# Substitutions in a nanobody against a 2Fe-2S ferredoxin-type protein

The target is a 2Fe-2S ferredoxin-type domain-containing protein.

Target sequence: MPTVVFHKDGQTHTGVVPDNANLVVRAGIRQFPFPHLRYECGMGKCAKCACRVLSGAEHLPPVNWKEKKQLGERIDAGYRLACQLWLDHDIELAQDVEAAAPREVVAAAEQR

Starting nanobody: QLQLVESGGGLVQAGGSLRLSCTASGRSLTMGWFRQGPGKEREFVASILWSVGTTYYADSVKGRFTISRDNAKNTLYLQMNSLKSEDTAVYYCAKLTKSPSGGRPVSVSDADVWGKGTRVTVSS

All structures and effects of substitutions described here are computed predictions, not measurements.

## 1. W50D

W50D in the starting nanobody, the first parent, weakens predicted binding. Binder W50 has no consistent target contact and the variant cannot be placed reliably, so contacts do not explain the loss.

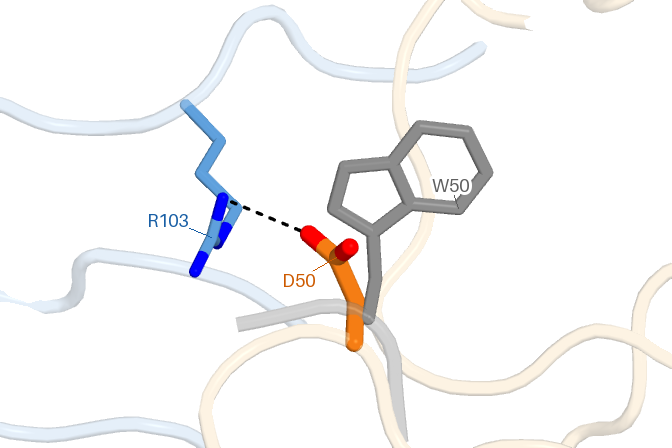
W50D is shown with target R103, with the old side chain gray, the new one orange and the target blue. These views use one predicted model apiece and draw its polar contacts as dashes; the text counts only contacts that most of the models share.

## 2. W50Q

With W50Q, predicted binding is essentially unchanged, and the parent stays. Glutamine also makes no lasting contact, while binder L29 loses its packing on target V5. Tryptophan thus seems dispensable, and aspartate's charge may have been the earlier problem.

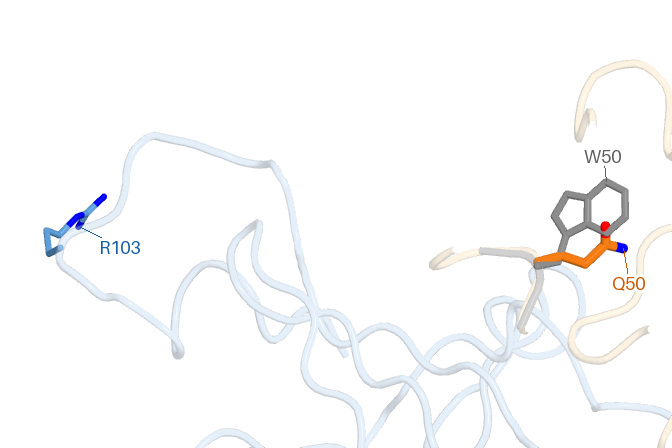
W50Q is shown with target R103.

## 3. V52S and T97H

Together, V52S and T97H sharply lower predicted affinity. In the parent, V52 grazes target V5, T12 and T14, while T97 rests on target H59 and forms a backbone-to-backbone hydrogen bond with target D90. The variant has no dependable pose, and neither substitution can be blamed alone.

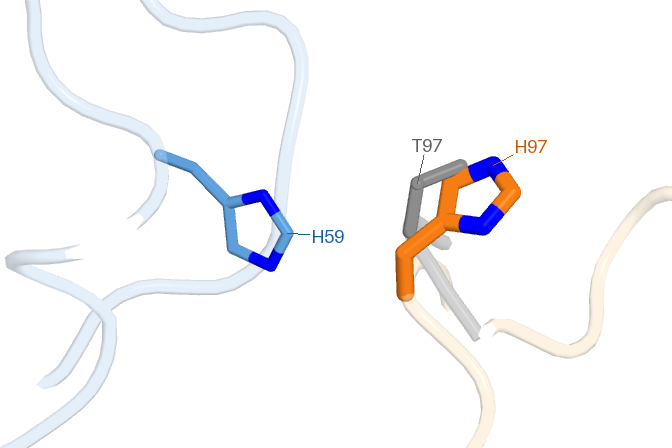
T97H is shown with target H59.

## 4. G26A and T97R

Predicted affinity increases with G26A and T97R, and this design becomes the parent. Binder position 26 makes no steady contact before or after. R97 keeps threonine's contacts and adds packing on target H89 and a salt bridge to target D88, as suits a long, positive side chain. Binder L29 also gains a backbone hydrogen bond to target S55. Arginine is a plausible contributor, but it is not tested alone.

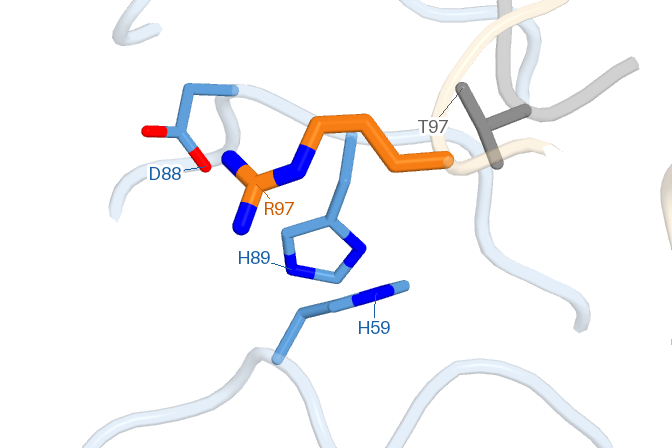
T97R is shown with target H59, D88 and H89.

## 5. L29N and R97L

The pair L29N and R97L makes predicted binding much weaker. The parent's L29 lies against target V5, D90, I91 and E92, mostly strand residues. Polar asparagine probably suits this partly hydrophobic patch poorly, and leucine at 97 cannot form a salt bridge. Either could matter, and no reliable pose emerges.

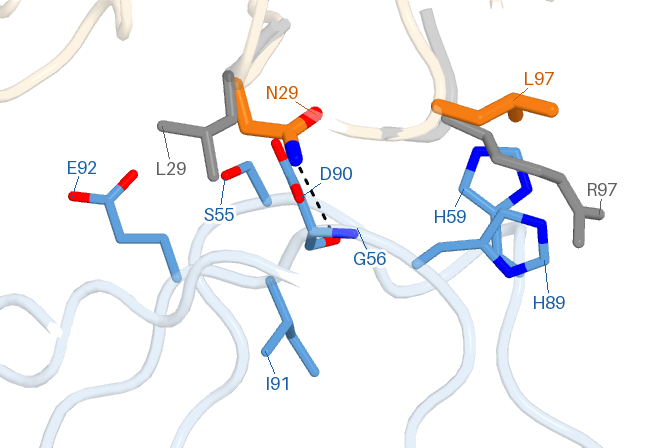
L29N and R97L are shown with target S55, H59, H89, D90, I91 and E92.

## 6. L29D and S101P

Combining L29D with S101P greatly reduces predicted binding. The variant's placement is uncertain, but aspartate would bring negative charge beside target D90 and E92. The parent's S101 hydrogen-bonds to target T3 and the M1 backbone and touches target V16. Proline would remove its hydroxyl and constrain the loop, so both substitutions are suspects.

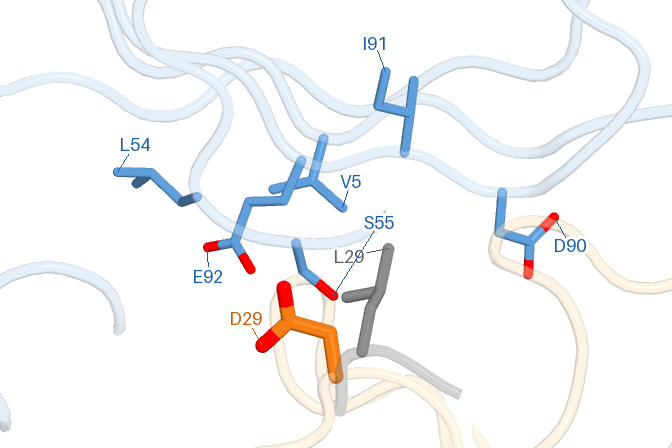
L29D, laid onto the parent's pose, is shown with target V5, D90, I91 and E92.

## 7. S99D

S99D is expected to hurt binding. Binder S99 hydrogen-bonds to target T3 and D90. Aspartate keeps the T3 bond and a backbone bond to D90, but replaces the side-chain bond to D90 with a close approach of negative charges, which probably repel.

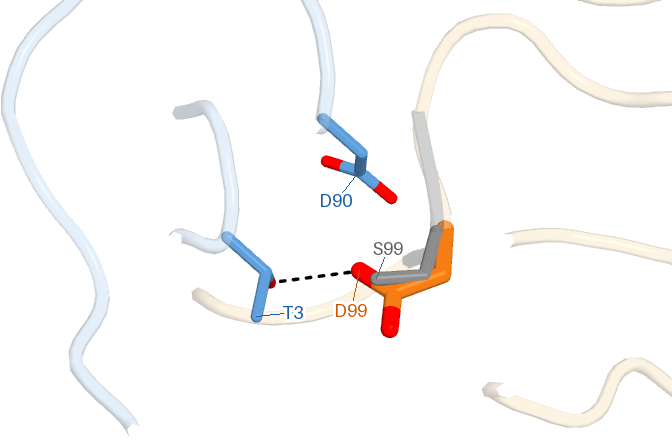
S99D is shown with target T3 and D90, with the parent laid onto the new pose.

## 8. R27Y

R27Y strengthens predicted binding and is carried into the new parent. Binder R27 sits near target R103, another positive residue. Tyrosine instead lies against target S55 and E92 and hydrogen-bonds to E92. Relieving repulsion while adding a ring and a hydroxyl apparently outweighs the loss of binder L29's packing on target D90.

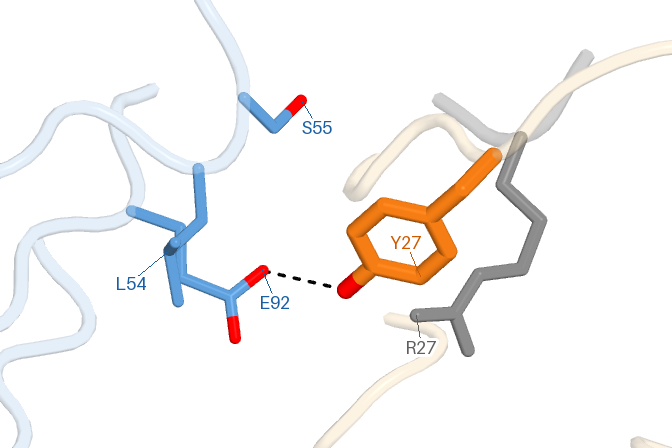
R27Y is shown with target L54, S55 and E92.

## 9. S51D

Predicted affinity decreases steeply with S51D. The parent's S51 hydrogen-bonds to target E92, and the variant finds no convincing pose. The likely cause is that a hydrogen-bond donor gives way to a carboxylate facing another carboxylate.

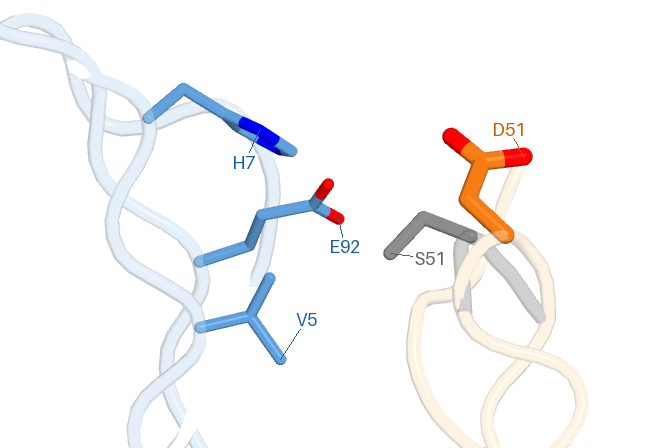
S51D, laid onto the parent's pose, is shown with target V5, H7 and E92.

## 10. Y27M and R97N

With Y27M and R97N, predicted affinity is lower. Binder M27 trades tyrosine's contacts for a backbone hydrogen bond to target R103, and binder L29 again touches target D90. In this parent, R97 holds only its packing on target H59 and its backbone bond to D90, which asparagine preserves. That points tentatively to the loss of tyrosine.

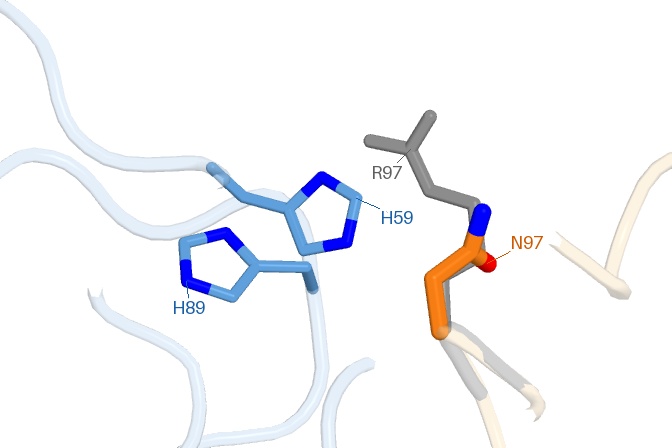
R97N is shown with target H59 and H89, with the parent laid onto the new pose.

## 11. L29F and D112L

L29F with D112L is expected to hurt binding badly. No trustworthy pose results. Phenylalanine may be too bulky where binder L29 meets target V5, I91 and E92. Leucine at binder position 112 removes a like charge near target E58, but also gives up a hydrogen bond to target H59. The effects cannot be separated.

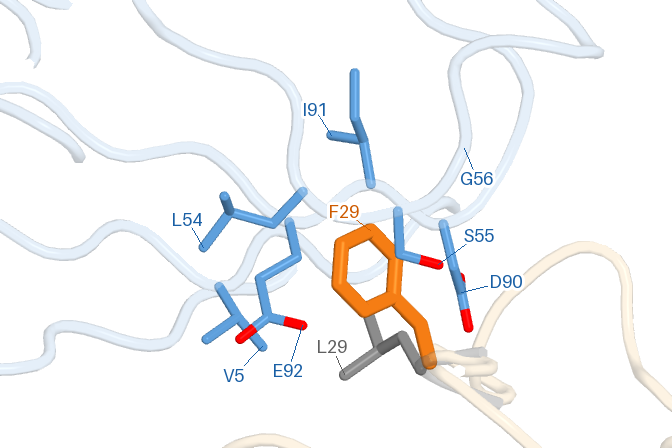
L29F, laid onto the parent's pose, is shown with target V5, S55, I91 and E92.

## 12. R97N and K98R

R97N and K98R leave predicted binding about the same, so neither is kept. Binder N97 again preserves the contacts with target H59 and D90. R98 retains lysine's salt bridge to target D19 and exchanges packing on target D88 and H89 for a hydrogen bond to the D88 backbone. Asparagine's apparent tolerance here further implicates Y27M in design 10.

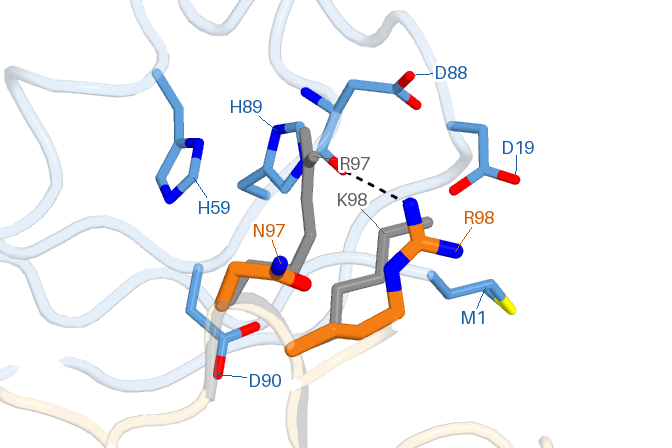
K98R and R97N are shown with target D19, H59, D88, H89 and D90, with the parent laid onto the new pose.

## 13. S99W

Predicted binding is reduced by S99W. Tryptophan keeps the backbone hydrogen bond to target D90 but loses serine's side-chain bond, and binder S101 loses its bond to target T3. The large ring seems a poor replacement for a small hydroxyl.

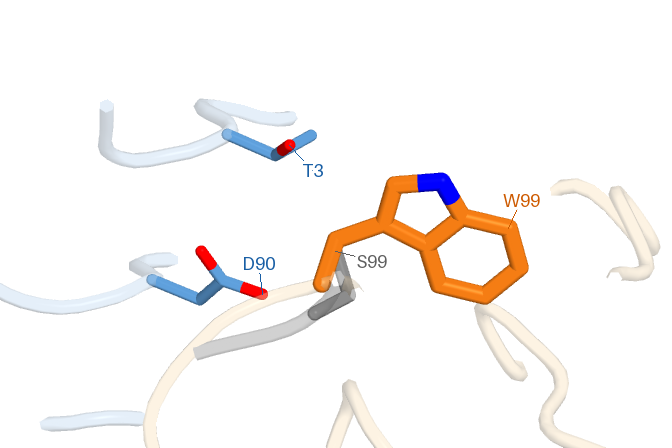
S99W is shown with target T3 and D90.

## 14. Y27R and R97S

Y27R plus R97S gives far lower predicted affinity. Binder R27 forms a salt bridge with target E92 but lacks tyrosine's packing. S97 keeps the backbone bond to target D90 while shifting from target H59 to H89. Binder L29 loses target V5 and S55 and regains D90. A new salt bridge apparently cannot offset these combined losses.

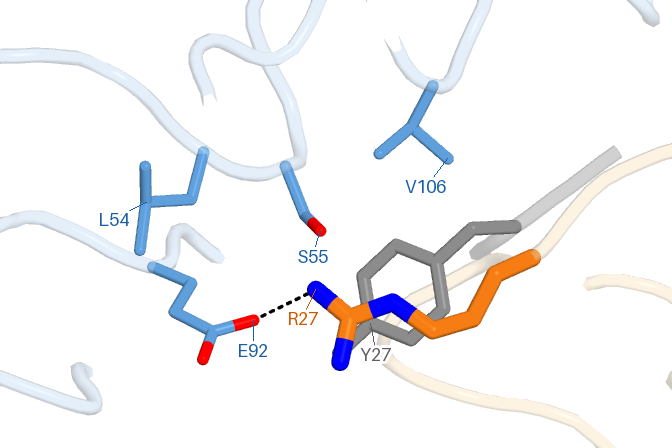
Y27R is shown with target L54, S55, E92 and V106, with the parent laid onto the new pose.

## 15. G102D

G102D makes little difference to predicted binding, and the parent stands. Binder G102 only brushes target V16, and aspartate only brushes target M1. This position seems peripheral enough to tolerate a negative charge.

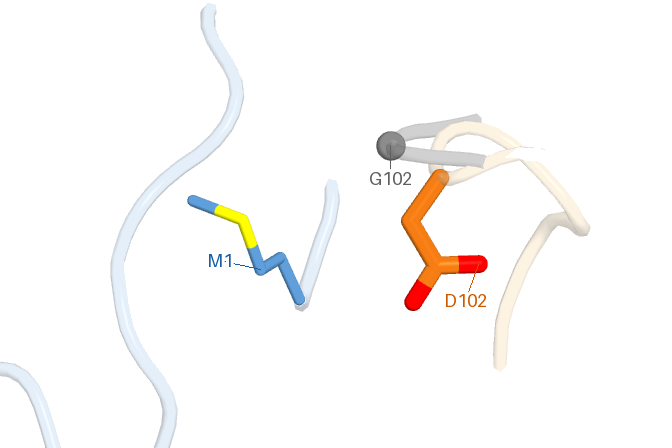
G102D is shown with target M1, with the parent laid onto the new pose.

## 16. S99T

S99T decreases predicted affinity. Threonine hydrogen-bonds to target T3 and keeps the backbone bond to target D90, but its hydroxyl does not engage D90. Every replacement tried for binder S99 loses that side-chain bond, which suggests that it matters.

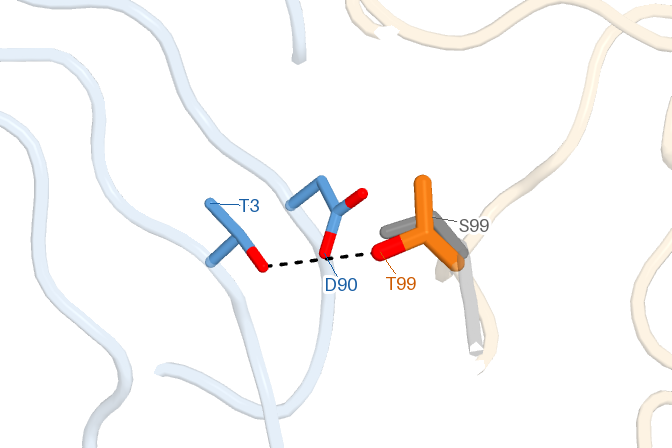
S99T is shown with target T3 and D90.

## 17. K98R and S101V

Predicted binding is improved by K98R with S101V, and both enter the parent. Binder V101 exchanges serine's hydrogen bond to target T3 for packing on target M1 and V16, a good hydrophobic match. R98 loses the salt bridge to target D19 and the packing on D88 and H89, and merely skims D90. The contacts suggest valine as the source of the gain, though no design isolates it.

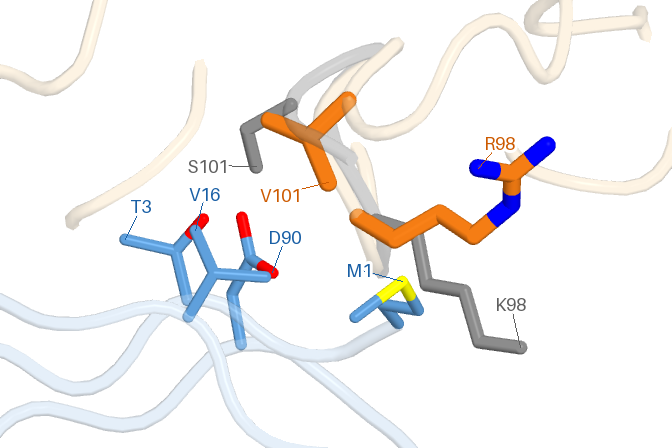
K98R and S101V are shown with target M1, T3, V16 and D90, with the parent laid onto the new pose.

## 18. L49D

With L49D, predicted binding is far weaker. The parent's L49 rests against target T3, and the variant cannot be positioned with confidence. Aspartate probably sacrifices that packing and brings charge toward an acidic surface.

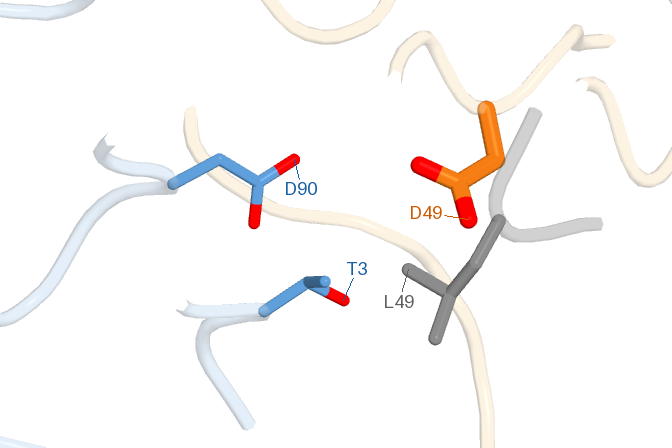
L49D is shown with target T3 and D90.

## The best design and what the target favors

Design 17 is the best overall, carrying G26A, R27Y, T97R, K98R and S101V. Its predicted binding is far stronger than the starting nanobody's, and its interface is modelled with confidence.

Final sequence: QLQLVESGGGLVQAGGSLRLSCTASAYSLTMGWFRQGPGKEREFVASILWSVGTTYYADSVKGRFTISRDNAKNTLYLQMNSLKSEDTAVYYCAKLRRSPVGGRPVSVSDADVWGKGTRVTVSS

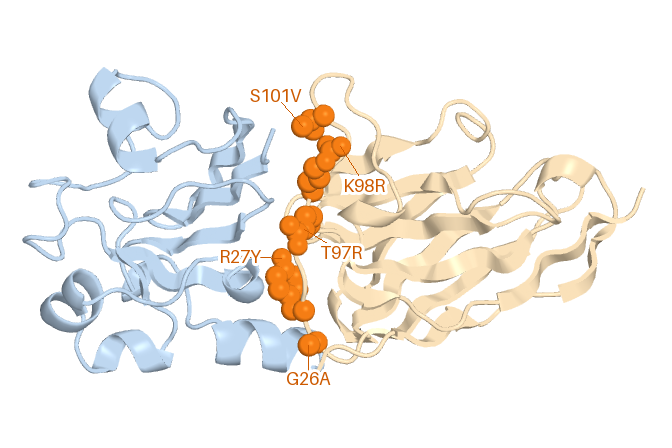
The final complex shows the target in pale blue and the binder in pale orange, with side chains that differ from the start as orange spheres.

The predictions favor small, neutral hydrogen-bond donors facing target D90 and E92: binder T30 and S99 for the former, and S51 for the latter. Around these they favor packing, with tyrosine at 27 against target S55 and E92, leucine at 49 against target T3, and probably leucine at 29 against target V5 and I91 and valine at 101 against target M1 and V16.

Binder position 97 packs against target H59 and bonds through its backbone to D90, a role that arginine or asparagine can fill. Binder K95 pairs with target E58, though it is never varied, while the salt bridge from position 98 appears dispensable.

The predictions argue against aspartate at binder positions 49, 50, 51 and 99, and against even a conservative threonine at 99. Designs replacing Y27, L29 or D112 also fare poorly, although that evidence comes from paired substitutions.